The binder covered a patch of prefoldin subunit beta from Pyrobaculum neutrophilum where two helical stretches met a pair of short strands and the loop between them. The helices mixed aliphatic side chains with several glutamates and an arginine, while the strands carried aromatic, aliphatic and polar residues.

Target sequence: MAQIPPSLQDLVNRFNQAQAQLQSVLLRKQQYEAELKEVEKALAEIEKLPQDAKIYKSVGNFLIPQTKDAALQELKERKELLELHAKTLTRQESMLREQIDKLRDEINKELGKLRGGAQEAAKGGS

The binder was a nanobody (VHH) of 125 residues, starting from this sequence: EVQLVESGGGVVQPGGSLRLSCAASGFTLSTYRMYWYRQAAGIERELIASINKGGGTAYVDSVKGRFTISRDNSENTMYLQMNSLRAEDTGLYYCAKLPEILGIILAGEGAGGYWGQGTLVTVSS

Co-folded model of the target and the binder:
Amino acid sequence: MAQIPPSLQDLVNRFNQAQAQLQSVLLRKQQYEAELKEVEKALAEIEKLPQDAKIYKSVGNFLIPQTKDAALQELKERKELLELHAKTLTRQESMLREQIDKLRDEINKELGKLRGGAQEAAKGGS
Amino acid sequence: EVQLVESGGGVVQPGGSLRLSCAASGFTLSTYRMYWYRQAAGIERELIASINKGGGTAYVDSVKGRFTISRDNSENTMYLQMNSLRAEDTGLYYCAKLPEILGIILAGEGAGGYWGQGTLVTVSS
């Protein structure tokens, strides 16, 4: 029979929801980690420049002069923020994986009850 | 291979005009922010104008109102129209494709940018 108990349907819905949330967290984490790599690359390149290097920051259509020290400071602050976001997402990832594992175990228990009931019906019929 | 070739430089009197060209190959010019720089004798290259992917332009104060950057996407070429030229505009003019990371433009030598050979503009009587 294809009928699914309401309690099992609820567990499956919560499992699917947690998996979708995990995928969202992983995507955002990848985006922050990619930007971290770009910031680290920019820091390394700017460190090589002379102290009096002429650097520009693009703001819309405008180019704003910026010193080496100001560019480095801005990028270091951005790096720290990105690292904090990545750490937060790593914690969220761990929490979601634990939740998914618990829901999987509960689903397997409910499926075991259904299989046991189906086995009893099949024995009775044979 | 990325290549940039400037042309159109020459000798002109003060108040005169020149149009510089930057022919690009190995990439589609309209998909990048592009730059004009100039270098007077004995000083570092300085940014004078830029054009972004959407066609938005920016100029330093010393050339604003006198110079106009533009591009022709069908010719994969960028232009710099220079009017009301002054003696202080004398120098080598370069077009450039520069790395940009998080809005920061890396214009230092050895920072991974592509530059043309330069075209000489001399403003003298």

Residues are numbered sequentially along each chain, not by an antibody scheme. A script chose the replacements, and each design was compared with the parent sequence, meaning the best one up to that point. All structures and all changes in binding were computed predictions, and none was checked by measurement.

## Design 1: L102D

The first replacement put aspartate in place of L102 in CDR3. The starting nanobody could not be placed reliably on the target, so the leucine had no assignable contacts. Once L102D was made, predicted recognition of the target improved greatly.

D102 lay against target R78 and formed a salt bridge with it, although the like charge of target E74 was also close. Pairing with the arginine probably helped fix the loop on the helix in a way that leucine could not. L102D was carried forward.

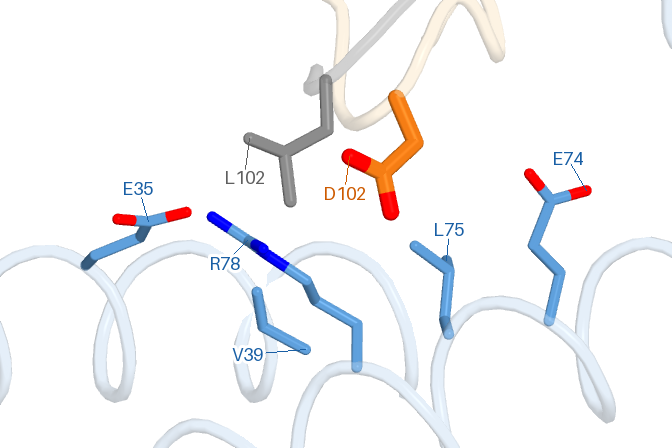
L102D is shown with the old side chain in gray, the new one in orange, and target residues including E74, L75 and R78 in blue. Throughout, dashed lines are the polar contacts of just the one model drawn; a bond that most other predictions lack is treated as absent in the text.

## Design 2: A58I

A58 in CDR2, which rested against target F62 and L63, was changed to isoleucine. This yielded a binder expected to grip the target far less firmly than the parent sequence.

No dependable binding arrangement emerged. Isoleucine branches right beside the backbone, and bulk at that point may have been hard to fit against the target strand. The alanine stayed.

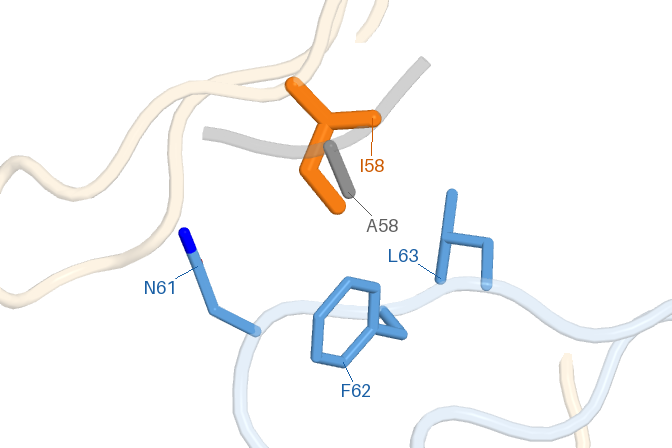
A58I is shown with target N61, F62 and L63.

## Design 3: G56H

Histidine replaced G56, a CDR2 residue that only grazed target N61. Engineered into the parent sequence, G56H left predicted binding about the same.

H56 made fuller contact with N61 in the target loop, but binder A58 lost its contact with target F62. The gain and the loss may have offset each other, and the replacement was not adopted from this design.

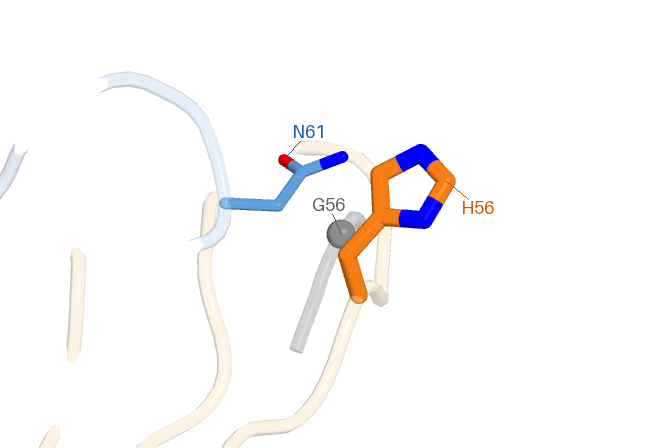
G56H is shown beside target N61.

## Design 4: I101V and L106T

Two CDR3 residues changed together: I101, which touched target E38 and L75, became valine, and L106, which touched target A42 and I46, became threonine. The pair was a heavy loser for predicted binding.

The nanobody no longer had a trustworthy position on the target. Both replacements removed nonpolar surface facing the helices, but this design alone could not separate their effects. The parent sequence was retained.

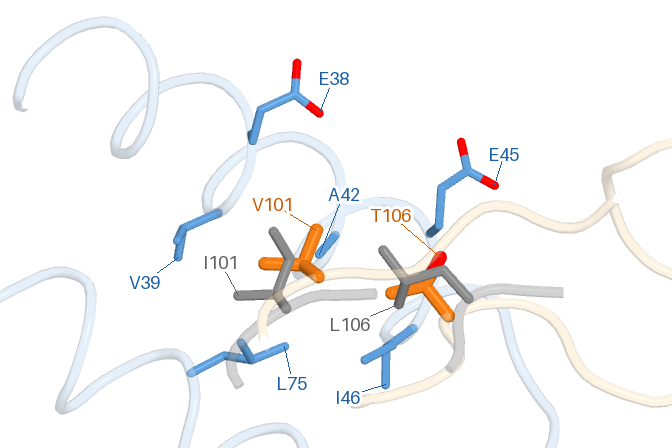
I101V and L106T are shown with target residues including E38, A42, I46 and L75.

## Design 5: Y59L and I101F

Y59 in CDR2, in marginal contact with target L63, became leucine, while I101 in CDR3, against target E38 and L75, became phenylalanine. With both replacements made, modelled recognition of the target deteriorated.

L59 had no consistent partner, and F101 lay against target A42. Elsewhere, binder Y35 reached target L63, binder E44 formed a salt bridge with target K54, and binder L106 exchanged target A42 for I55. Binder A58 and V60 lost target L63 and Y56, respectively. The larger ring may have shifted the nanobody, though Y59L could also have contributed. Neither replacement was kept.

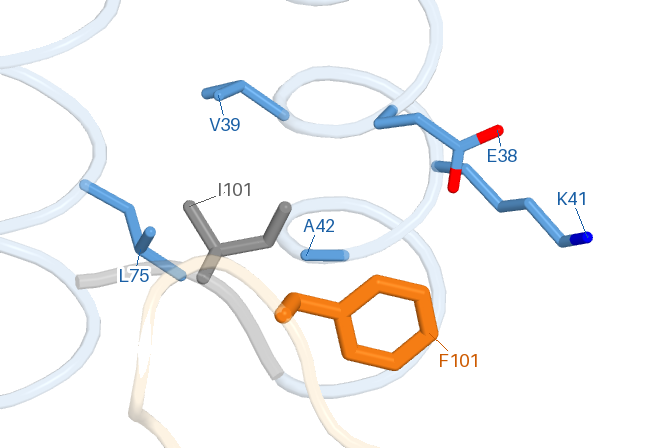
I101F is shown with target E38, V39, K41, A42 and L75.

## Design 6: L106T

Here the only change was threonine for L106, the CDR3 leucine lying on target A42 and I46. The resulting binder was predicted to hold the target much less firmly than the parent sequence.

Its placement became uncertain. Threonine is shorter and carries a hydroxyl, so it probably covered this nonpolar patch poorly. L106T was thus enough to account for the large loss in design 4, which left the effect of I101V open. L106 was retained.

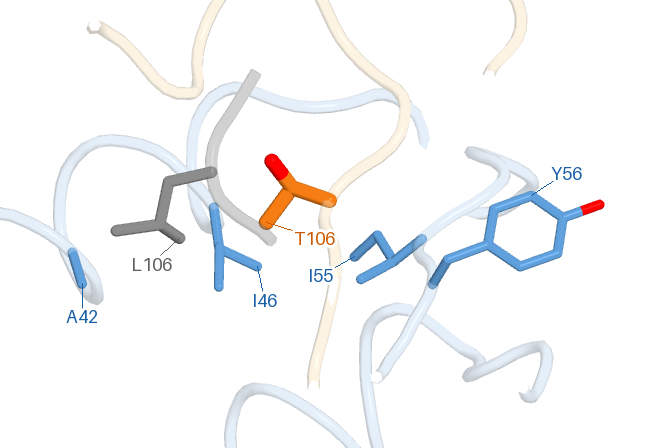
L106T is laid onto the pose of the parent sequence, with target A42, I46, I55 and Y56.

## Design 7: A58Y

Tyrosine replaced binder A58, next to target F62 and L63. Introduced into the parent sequence, A58Y loosened computed binding.

Y58 still touched both residues. Binder R33 and Y35 gained contact with target L63, and binder I101 took over target A42 from binder L106, while binder V60 lost target Y56. Unlike isoleucine, tyrosine is unbranched at its first side-chain carbon, and it seemed to fit at the price of a less favorable seating of the nanobody. The parent sequence did not change.

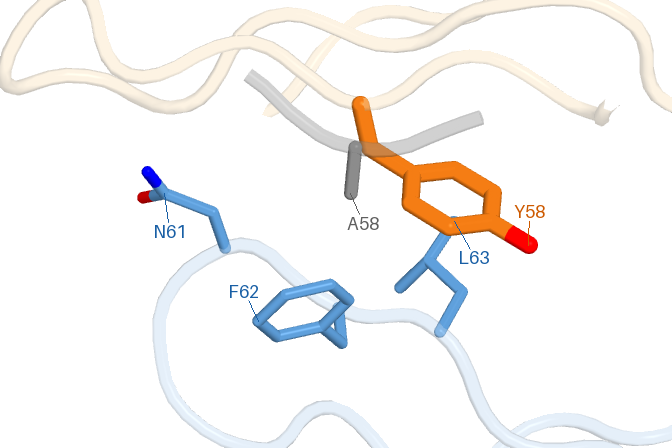
A58Y is shown with target N61, F62 and L63.

## Design 8: I101P

Binder I101, in contact with target E38 and L75, was changed to proline. In the prediction, I101P was a loser for binding by a wide margin.

No reliable complex was obtained. Proline restricts the backbone and lacks an amide hydrogen, so it may have distorted CDR3 immediately before D102. The replacement was dropped.

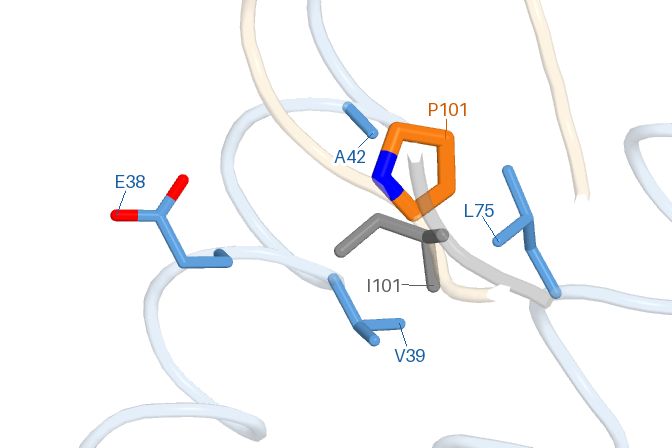
I101P is shown with target E38, V39, A42 and L75.

## Design 9: G56H and A58Y

This design combined two CDR2 replacements: histidine for G56, which skimmed target N61, and tyrosine for A58, which sat on target F62 and L63. When they were made together, predicted recognition improved.

H56 now hydrogen-bonded to target N61 as well as resting on it, and Y58 lay against target L63 without touching F62. In CDR3, I101 gained target V39 and A42, and I105 gained target L63. Binder L47 lost target L63, and binder V60 lost target Y56. Since G56H alone had been neutral and A58Y alone unfavorable, the benefit belonged to the pair. The tyrosine may have positioned CDR2 so that the histidine could form its hydrogen bond. Both joined L102D in the parent sequence.

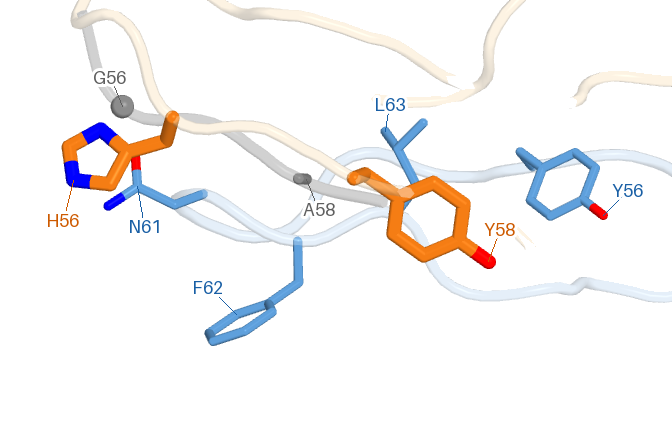
G56H and A58Y are shown with target Y56, N61, F62 and L63.

## Design 10: I105V

Valine replaced I105 in CDR3, which touched target Y56 and L63 and shared a backbone hydrogen bond with that tyrosine. I105V yielded a binder expected to grip about as firmly as the parent sequence.

V105 kept both the hydrogen bond and the packing with target Y56 but no longer reached L63. This suggested that the extra reach mattered little while the backbone pairing held. I105 stayed.

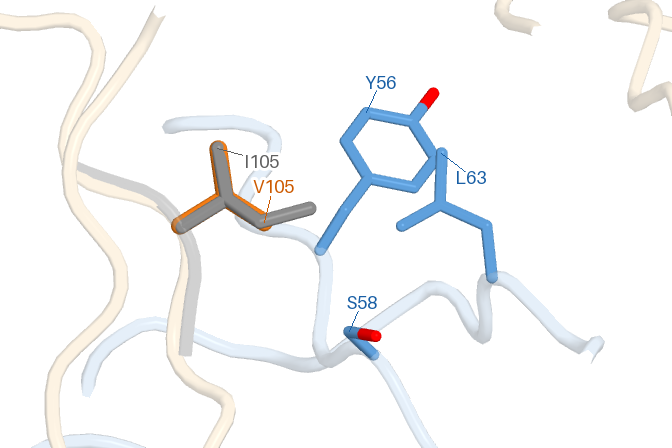
I105V is shown with target Y56, S58 and L63.

## Design 11: A107L

A107 in CDR3 had no persistent contact with the target and was changed to leucine. Built into the parent sequence, A107L sharply weakened predicted binding.

The nanobody could not be positioned with confidence, and the contacts did not explain why. The loop may have needed a small residue here to keep its shape. The alanine was retained.

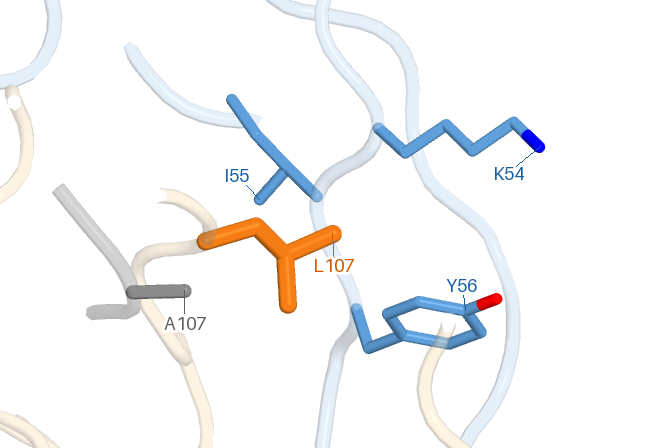
A107L is shown with target K54, I55 and Y56.

## Design 12: G103S and I104P

In CDR3, serine replaced G103, whose backbone hydrogen-bonded to that of target S58, and proline replaced I104, which nestled among target K57, A71 and L75. The combination counted as a severe loss for modelled binding.

No well-defined complex remained. Serine allows fewer backbone conformations than glycine, and proline could have disrupted both the strand pairing and the packing of the isoleucine. Either might have been responsible, and neither was kept.

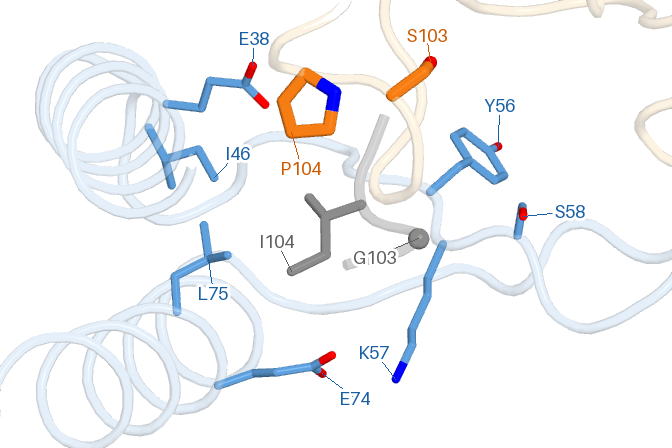
G103S and I104P are laid onto the pose of the parent sequence, with target residues including Y56, K57, S58 and L75.

## Design 13: I104K and A111D

Binder I104, against target K57, A71 and L75, became lysine, and A111, a CDR3 residue touching target E45, became aspartate. With these replacements in place, predicted recognition deteriorated greatly.

The binding position was again unresolved. Lysine would have brought positive charge to a largely nonpolar site beside target K57, and aspartate would have faced the negative charge of target E45. Both were plausible causes, but neither was tested alone. The design was set aside.

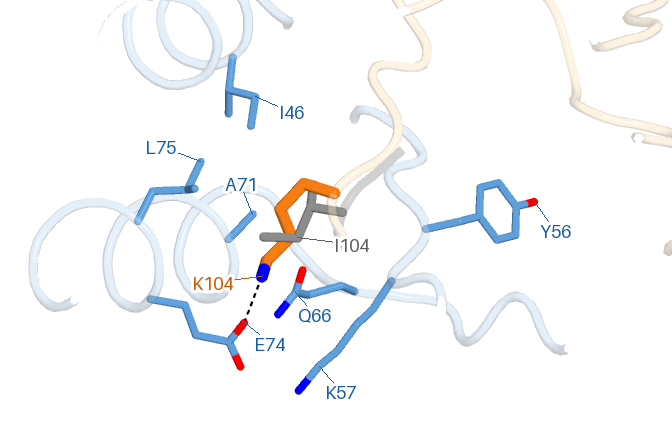
I104K is shown with target residues including K57, A71, E74 and L75.

## Design 14: I101V

Binder I101, which by now touched target E38, V39 and A42, was changed to valine with no accompanying replacement. This gave a binder predicted to grip the target more firmly than the parent sequence.

V101 kept target V39 and A42 and no longer touched E38. The smaller side chain may have fitted the nonpolar part of the helix without crowding the glutamate. The result was consistent with L106T causing the loss in design 4, although CDR2 had changed in between. I101V was carried forward.

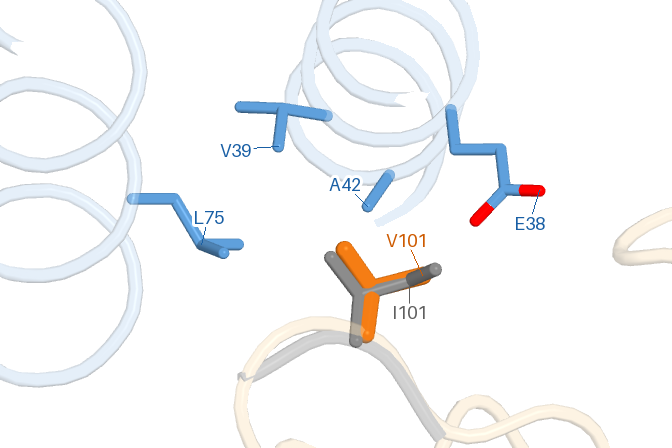
I101V is shown with target E38, V39, A42 and L75.

## Design 15: K53R

Arginine replaced K53, a CDR2 residue without a stable partner on the target. Engineered into the parent sequence, K53R roughly preserved computed binding.

R53 likewise made no lasting contact, so exchanging one positive side chain for another probably left the interface undisturbed. The lysine stayed.

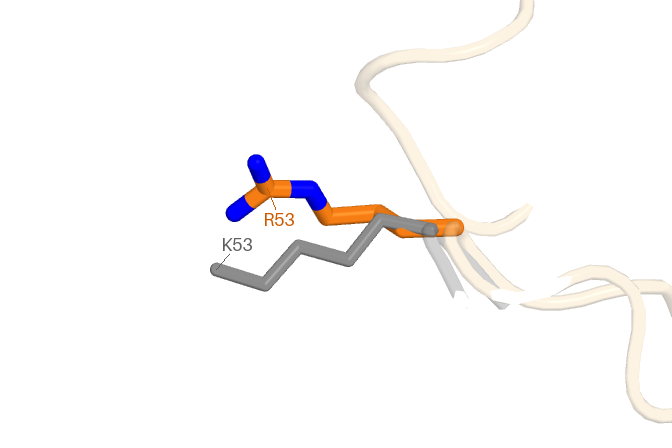
K53R is shown with no target residue close enough to be drawn.

## The resulting binder

The best sequence overall was design 14, carrying G56H, A58Y, I101V and L102D. It was predicted to bind far better than the starting nanobody, with moderate confidence in the modelled interface.

Final sequence: EVQLVESGGGVVQPGGSLRLSCAASGFTLSTYRMYWYRQAAGIERELIASINKGGHTYYVDSVKGRFTISRDNSENTMYLQMNSLRAEDTGLYYCAKLPEVDGIILAGEGAGGYWGQGTLVTVSS

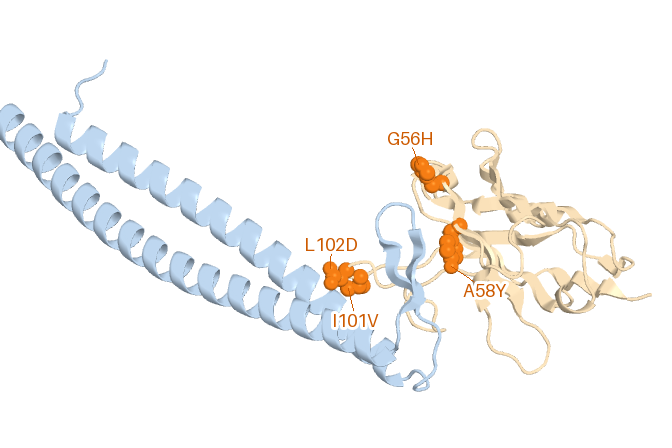
The whole final complex is shown with the target in pale blue, the binder in pale orange, and side chains that differ from the start as orange spheres.

## What the predictions favored

The predictions favored a CDR3 that paired with the target strand while laying aliphatic side chains on the helices. Binder G103 and I105 made backbone hydrogen bonds with target S58 and Y56, respectively, and valine served about equally well at 105. Binder I104 sat among target K57, A71 and L75, binder L106 covered target A42 and I46, and a compact valine at 101 suited target V39 and A42. Aspartate was strongly preferred to leucine at binder position 102, beside target R78, though the final model retained their packing without the salt bridge.

In CDR2, the favored arrangement was H56 and Y58 together, with the histidine hydrogen-bonded to target N61 and the tyrosine on target Y56 and L63. Binder N52 and R33 added hydrogen bonds to target N61 and S58, respectively, and framework L47 rested on target Y56.

Within the binder, the predictions argued against threonine at 106, proline at 101, leucine at 107, isoleucine at 58, and Y58 without H56. On the weaker evidence of paired replacements, they also discouraged a large ring at 101, a more constrained backbone at 103 and 104, and charges at 104 and 111 matching those of their target neighbors.